# Side-chain swaps in a minibinder against a hydrogenase expression/formation protein

A tryptophan on a helix is the landmark of this site on the Hyphomicrobiales hydrogenase expression/formation protein. The rest of the surface mixes valine, isoleucine and tyrosine with aspartates and arginines, and an 89-residue minibinder meets it with its second and third helices.

Target sequence: MPASLRQMLHERHHLPLVDEANVEAFLAPTPAAPPHSALFFAGDPRERPETRDLAVILPQLLQAFAGRLRGALVAADAEPALKERFCVRVLPSLVILRDAEILGVLPKVYDWADYVARIEAMLHPDAPALVAKSGPRTQIAFASRETAP

Starting binder: SYEDLPPEEREKKKKEALKKARKLIRELREISRKAKREGPGKMSQEERARKFRLIRGSNKYMYEAEKYGATEEEYAKIDKEFMDAYEGN

Predicted complex (target, then binder):
Amino acid sequence: MPASLRQMLHERHHLPLVDEANVEAFLAPTPAAPPHSALFFAGDPRERPETRDLAVILPQLLQAFAGRLRGALVAADAEPALKERFCVRVLPSLVILRDAEILGVLPKVYDWADYVARIEAMLHPDAPALVAKSGPRTQIAFASRETAP
Amino acid sequence: SYEDLPPEEREKKKKEALKKARKLIRELREISRKAKREGPGKMSQEERARKFRLIRGSNKYMYEAEKYGATEEEYAKIDKEFMDAYEGN
Repeated sequence: MPASLRQMLHERHHLPLVDEANVEAFLAPTPAAPPHSALFFAGDPRERPETRDLAVILPQLLQAFAGRLRGALVAADAEPALKERFCVRVLPSLVILRDAEILGVLPKVYDWADYVARIEAMLHPDAPALVAKSGPRTQIAFASRETAP
Repeated sequence: SYEDLPPEEREKKKKEALKKARKLIRELREISRKAKREGPGKMSQEERARKFRLIRGSNKYMYEAEKYGATEEEYAKIDKEFMDAYEGN
């Protein structure tokens, strides 16, 4: 059953599966994609009600933000390493980003209205990053300009 | 604890949880079928909030049924009912 939840998200709802090898490529700016992403850290597949609640509602949440928010599922074997990079301390969690900048971590499960309000606030152009940006972002900006048509 | 209940009482609690889950699953099916007919993107925020409450309630009672001893087969059956309802089938 827990493996079937991951398969439902990846295979039926077409959420990309991200790991240490590809998460940076998933988050990289492209002209065709919105800059905001949600990374789902599902946690232990051994039947936490919160994990199932979030896994089942995530497609609806992404639909409510269609055109503004991309979603991805973190591979189970990548969670330990990526948890530290993305400031995840509690599972399940939903991490909201603008490009590679963490805007917030939503631990456990919220009511629908709370998800909408919190994500709306993070999608605001002036939303502050949770982790201060420095250094490498300048080089990434040059690379994006060079690849733009 | 769930393990401390007499077998007959555990079976009764399991059946009660499954009944409660199925009640919410029927309501979930109705709201999902309505959304499917009218266009999923046209669900109001209130309808989305209610759908999510039905999802959480269903999962709560399914989890309780498993704790009261629902078999893998019993759980798979109600999980299929839930997923069909969630998709509006």

Binder helix 2 runs from Q45, beside target W112, past F52, R56 and N59 to Y63, beside target P49. Helix 3 presents D79, F82, Y86 and E87 to target R52, V56 and R12. Each step makes one swap in the best design so far. All structures and binding effects are model predictions, and experiments might show something different.

## M to W at position 62

In this binder, M to W at position 62 reduces predicted binding. The helix 2 methionine only grazes target R52, and tryptophan finds no steady partner. The contacts do not explain the loss, and methionine stays.

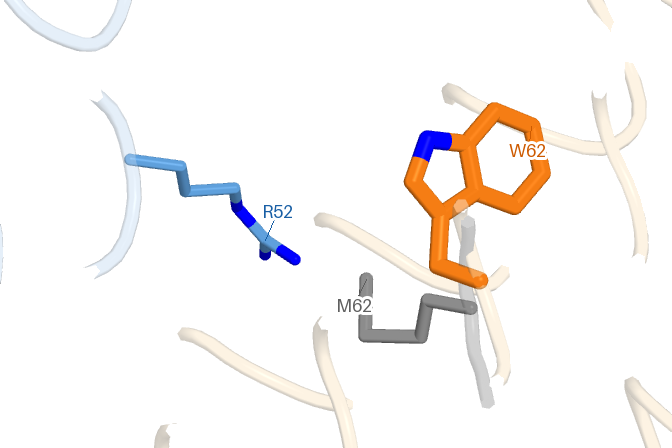
M to W at position 62 near target R52, with the old side chain gray, the new one orange and target residues blue. In every panel, a dashed line is a polar contact in that particular model; the text goes by what most predictions agree on, which may be fewer bonds.

## N to S at position 59

With N to S at position 59, recognition of the target is expected to deteriorate. On helix 2, asparagine hydrogen-bonds to target R52 and D53 and lies against the arginine. Serine keeps only the D53 bond, probably being too short to bridge both.

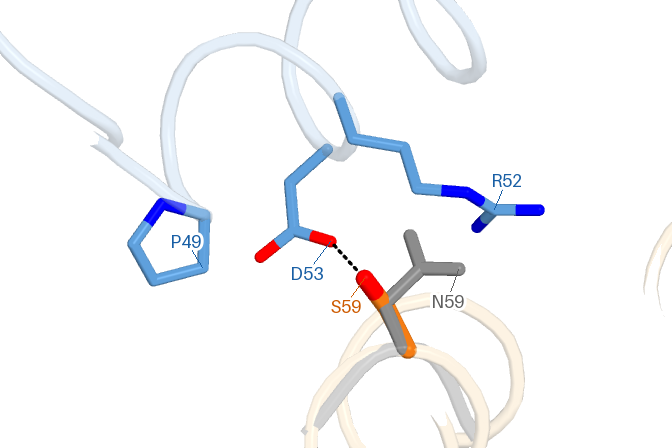
N to S at position 59, with target P49, R52 and D53.

## Y to F at position 86

For the binder carrying Y to F at position 86, modelled association is on par with the best design so far. The ring still rests on target V56, so the lost hydrogen bond to that residue's backbone seems dispensable. With nothing gained, tyrosine stays.

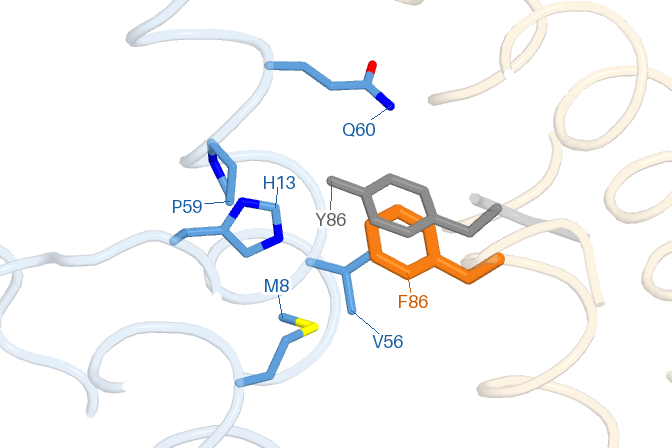
Y to F at position 86, with target V56, P59 and Q60.

## F to L at position 82

Built into the best design so far, F to L at position 82 greatly loosens predicted binding. Phenylalanine covers target R52 and V56, whereas leucine hardly reaches R52. A new hydrogen bond from binder Y75 to that arginine apparently cannot compensate in this background.

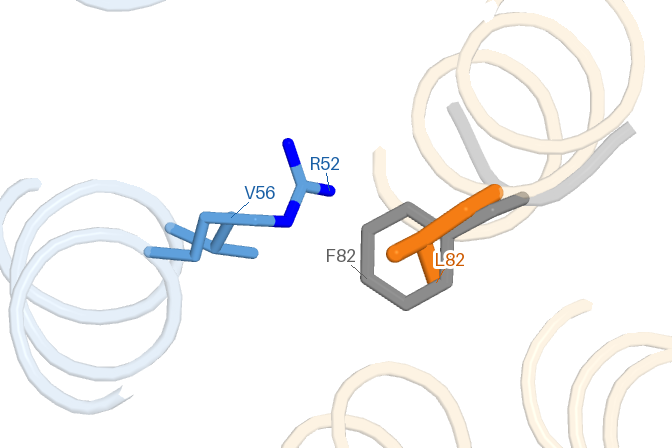
F to L at position 82, with target R52 and V56.

## Y to Q at position 63

Swapping Y to Q at position 63 leaves predicted binding about the same. Tyrosine leans on target P49 and glutamine only brushes it, suggesting that this contact contributes little. The swap is not kept.

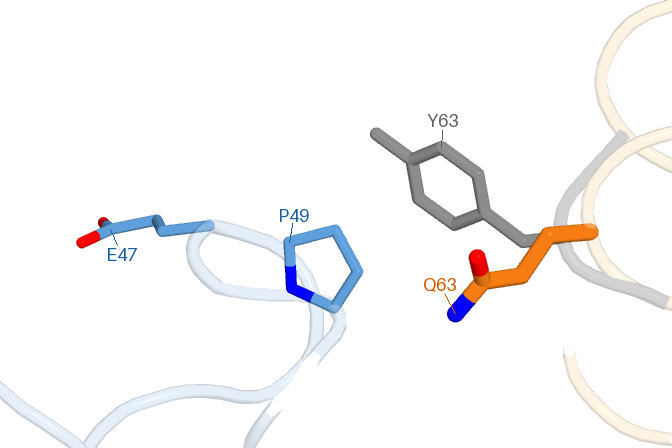
Y to Q at position 63, with target E47 and P49.

## F to R at position 52

Should F become R at position 52, recognition is predicted to deteriorate sharply. The binder's phenylalanine nestles among target D53, I57, V109, D111, W112 and Y115. With arginine, the binder cannot be placed reliably, plausibly because a long, charged chain suits this largely hydrophobic pocket poorly.

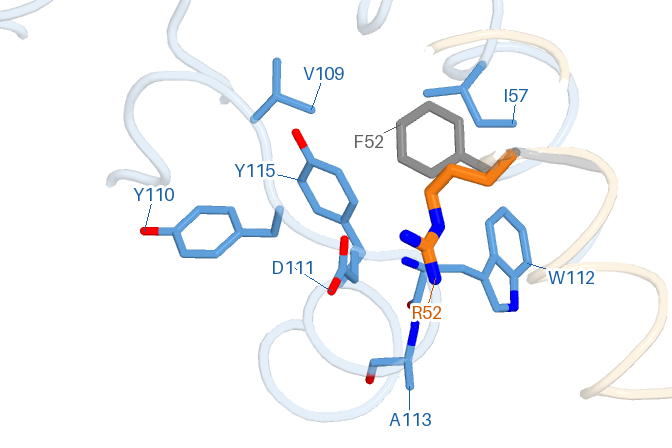
F to R at position 52, overlaid on the earlier design's pose, with target I57, W112 and Y115.

## R to H at position 56

With R to H at position 56, computed association is less favorable. Arginine lies along target D53 and V109 and forms a salt bridge with D111. Histidine touches and hydrogen-bonds to D53 alone, while binder F52 trades target D53 and Y115 for Y110. Leaving V109 uncovered may be part of the cost.

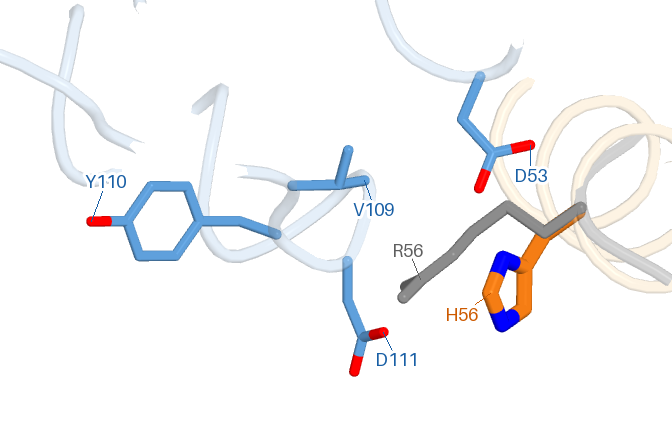
R to H at position 56, with target D53, V109 and D111.

## R to E at position 56

Introducing R to E at position 56 loosens modelled binding. Glutamate gives up the arginine's contacts and puts a negative charge near target D53, which likely repels it. Binder F52 also loses touch with D53.

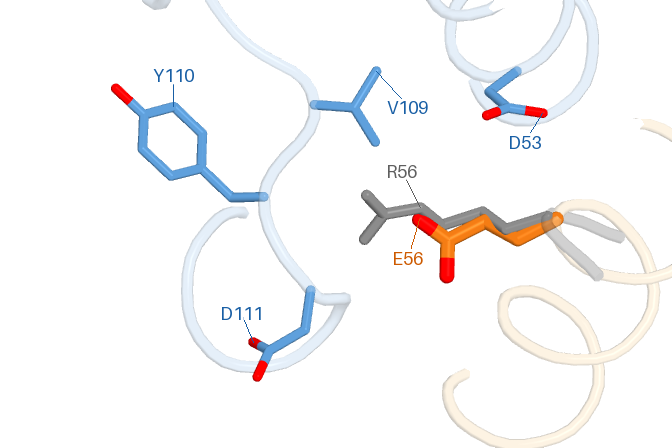
R to E at position 56, with target D53, V109 and D111.

## D to T at position 79

In this binder, D to T at position 79 greatly reduces predicted binding. The salt bridge from helix 3 to target R52 disappears, as does binder N59's hydrogen bond to that arginine. Binder T79 and K80 touch target M1 instead, apparently a poor exchange for this polar network.

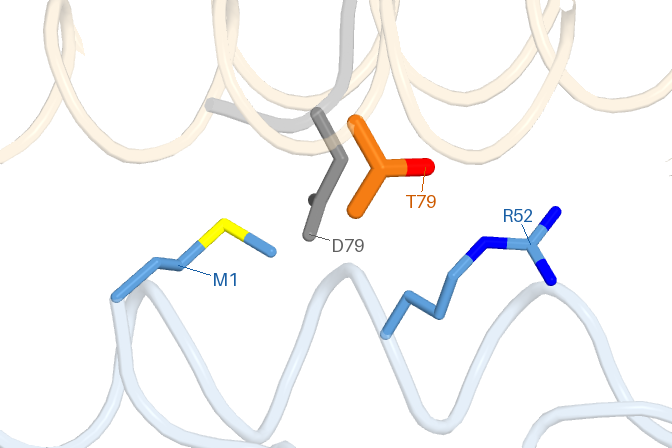
D to T at position 79, with target M1 and R52.

## R to D at position 56

If R becomes D at position 56, recognition is expected to deteriorate severely. No reliable bound arrangement emerges, so there are no new contacts to read. Repulsion from target D53 and D111, the arginine's acidic neighbors, is a reasonable guess.

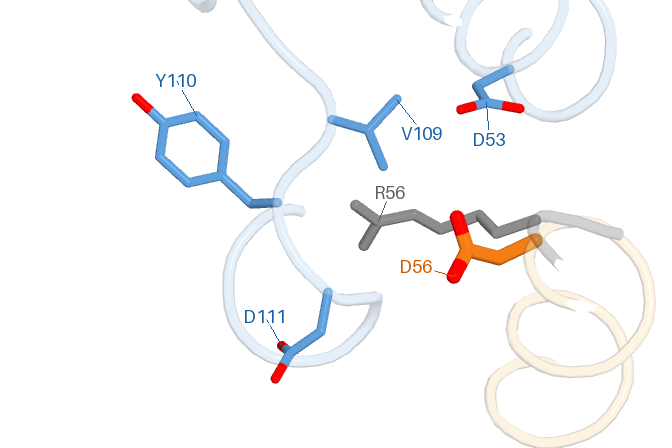
R to D at position 56, with target D53, V109 and D111.

## Q to W at position 45

For the binder carrying Q to W at position 45, predicted association is disfavored. Glutamine hydrogen-bonds to target W112, whereas tryptophan lies against W112 and V116. Binder F52 loses its contact with target D53, so the added bulk may disturb how helix 2 sits. The starting design still leads.

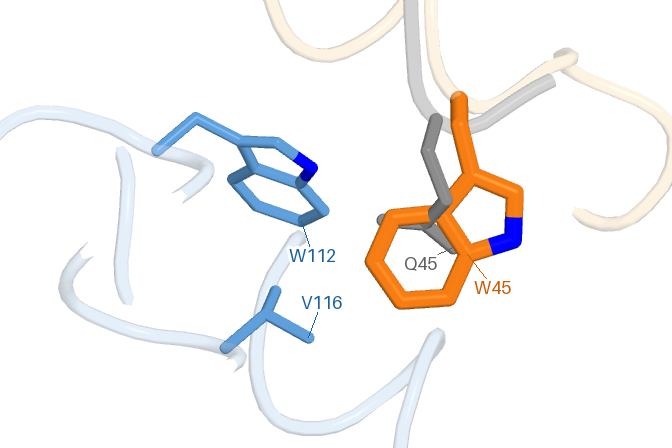
Q to W at position 45, with target W112 and V116.

## E to Y at position 87

Built into the best design so far, E to Y at position 87 tightens predicted binding. Glutamate on helix 3 offers a salt bridge to target R12. Tyrosine spreads across target M8, R12 and H13 and hydrogen-bonds to H13, and this broader fit probably outweighs the charge pair. Y87 is carried forward.

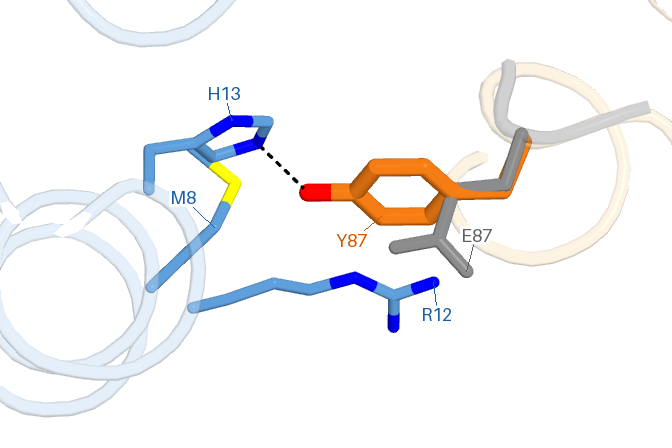
E to Y at position 87, with target M8, R12 and H13.

## I to T at position 55

Swapping I to T at position 55 does not appreciably alter computed binding. Both side chains branch at the beta carbon and reach from helix 2 to target V56, which may be all this spot needs. Isoleucine stays.

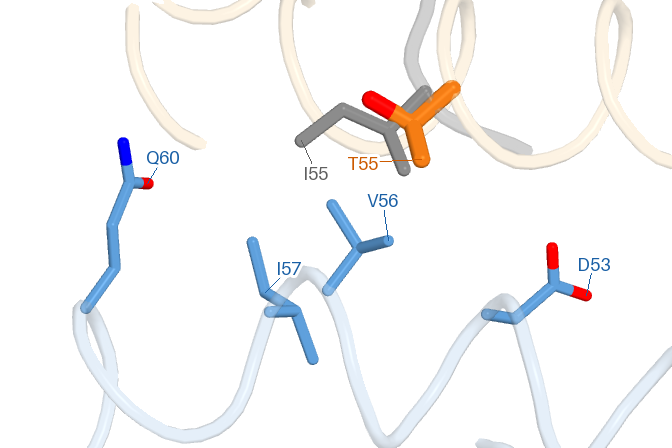
I to T at position 55, with target V56 and I57.

## Q to S at position 45

Should Q become S at position 45, recognition is predicted to continue much as before. Serine only skims target W112, so glutamine's hydrogen bond to it looks optional, and bulk is the likelier trouble with tryptophan here. Glutamine remains.

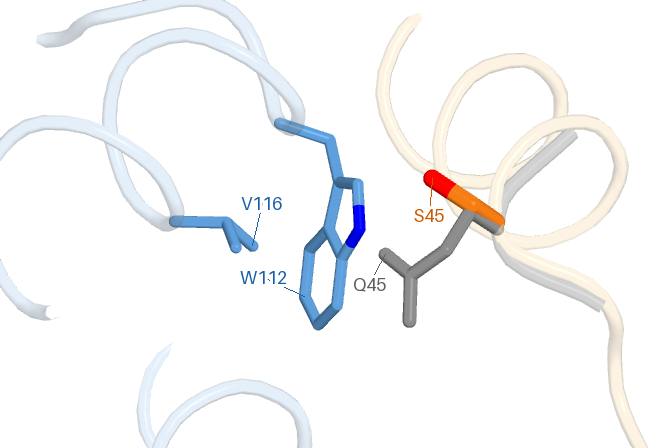
Q to S at position 45, with target W112 and V116.

## R to L at position 56

With R to L at position 56, modelled association is favored over the best design so far. Leucine gives up the salt bridge to target D111 but keeps contact with D53 and V109, suggesting that nonpolar packing matters more than positive charge.

Its neighbors adjust too. Binder Q45 settles against target W112, binder K51 hydrogen-bonds to target Q60, and binder F52 exchanges target V109 for Q60. L56 is carried forward with Y87.

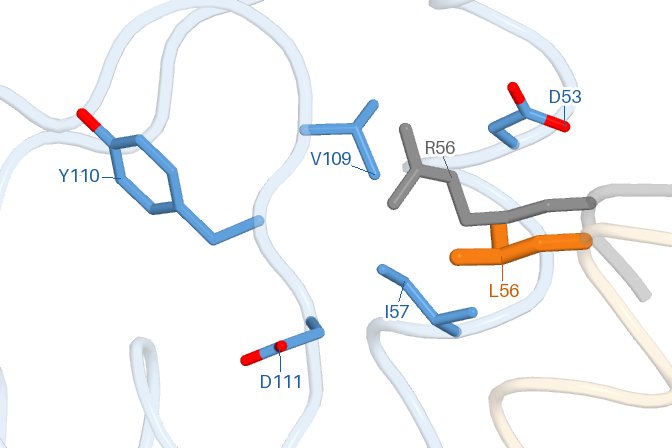
R to L at position 56, with target D53, V109 and D111.

## Y to P at position 86

Introducing Y to P at position 86 greatly loosens predicted binding. Tyrosine now lies against target V56 and Q60, hydrogen-bonding to Q60 and the V56 backbone. Proline scarcely reaches either and, lacking an amide hydrogen, may distort helix 3. Binder Y75 and M83 pick up target contacts, apparently too little to compensate.

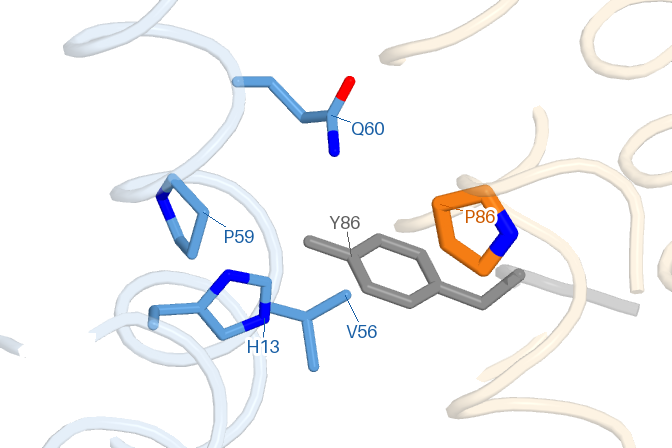
Y to P at position 86, with target V56, P59 and Q60.

## F to H at position 52

In this binder, F to H at position 52 boosts predicted binding. Histidine keeps a flat ring against target I57, D111, W112 and Y115, lets go of Q60 and L61, and adds a hydrogen bond to the Y110 backbone. Satisfying that loop while still occupying the pocket probably explains the gain. H52 is kept.

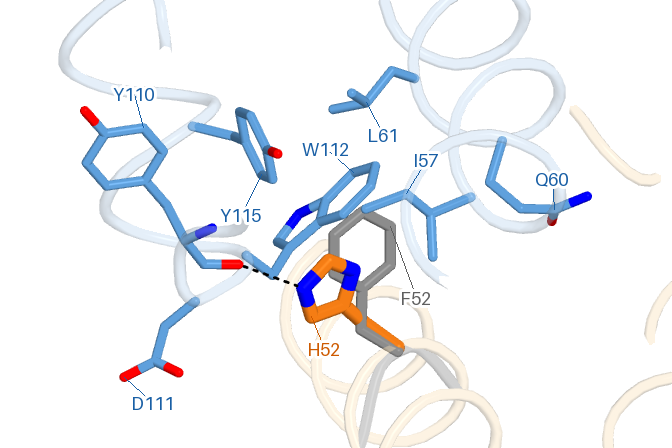
F to H at position 52, with target I57, Y110, W112 and Y115.

## F to I at position 82

If F becomes I at position 82, recognition is expected to stay about level. Phenylalanine here rests only on target V56, while isoleucine just grazes target R52. Binder M62 and Y63 close on that arginine, and Y63 hydrogen-bonds to the target P49 backbone, perhaps compensating. The background has changed since the leucine swap, so the two cannot be compared directly. Phenylalanine stays.

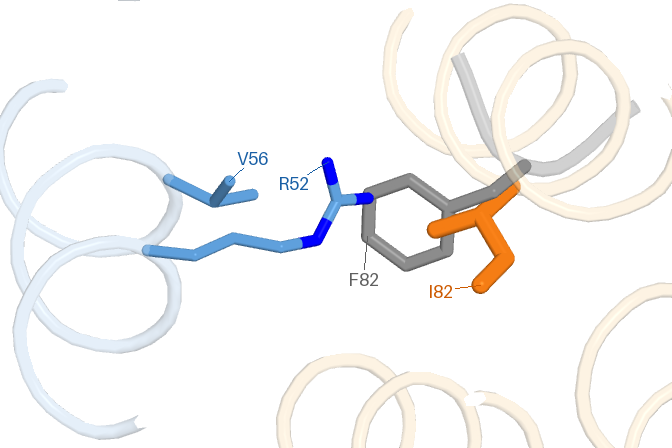
F to I at position 82, with target R52 and V56.

## The design with H52, L56 and Y87

The best design overall combines E to Y at position 87, R to L at position 56 and F to H at position 52. Its predicted binding ranks far above the start, and its interface is modelled with confidence.

Final sequence: SYEDLPPEEREKKKKEALKKARKLIRELREISRKAKREGPGKMSQEERARKHRLILGSNKYMYEAEKYGATEEEYAKIDKEFMDAYYGN

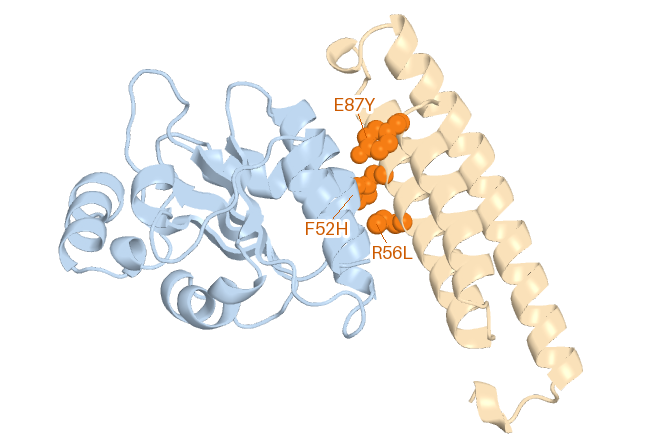
The final complex, with the target pale blue, the binder pale orange and side chains that differ from the start as orange spheres.

## What this target wants

On binder helix 2, the predictions favor a flat ring at position 52 beside target W112, ideally histidine, which also bonds to the target Y110 backbone. Position 56 does best with leucine against target D53 and V109, and position 59 with asparagine bridging target R52 and D53. Positions 45, 55 and 63 tolerate smaller polar residues.

On helix 3, they favor aspartate at 79 to pair with target R52, an aromatic ring at 86 over target V56, and tyrosine at 87 against target R12 and H13. Phenylalanine is dependable at 82, although isoleucine matches it in the final background.

They argue against arginine at 52, acids or histidine at 56, tryptophan at 45 or 62, leucine at 82 in the starting background, proline at 86, and swaps at 59 or 79 that break the polar network around target R52.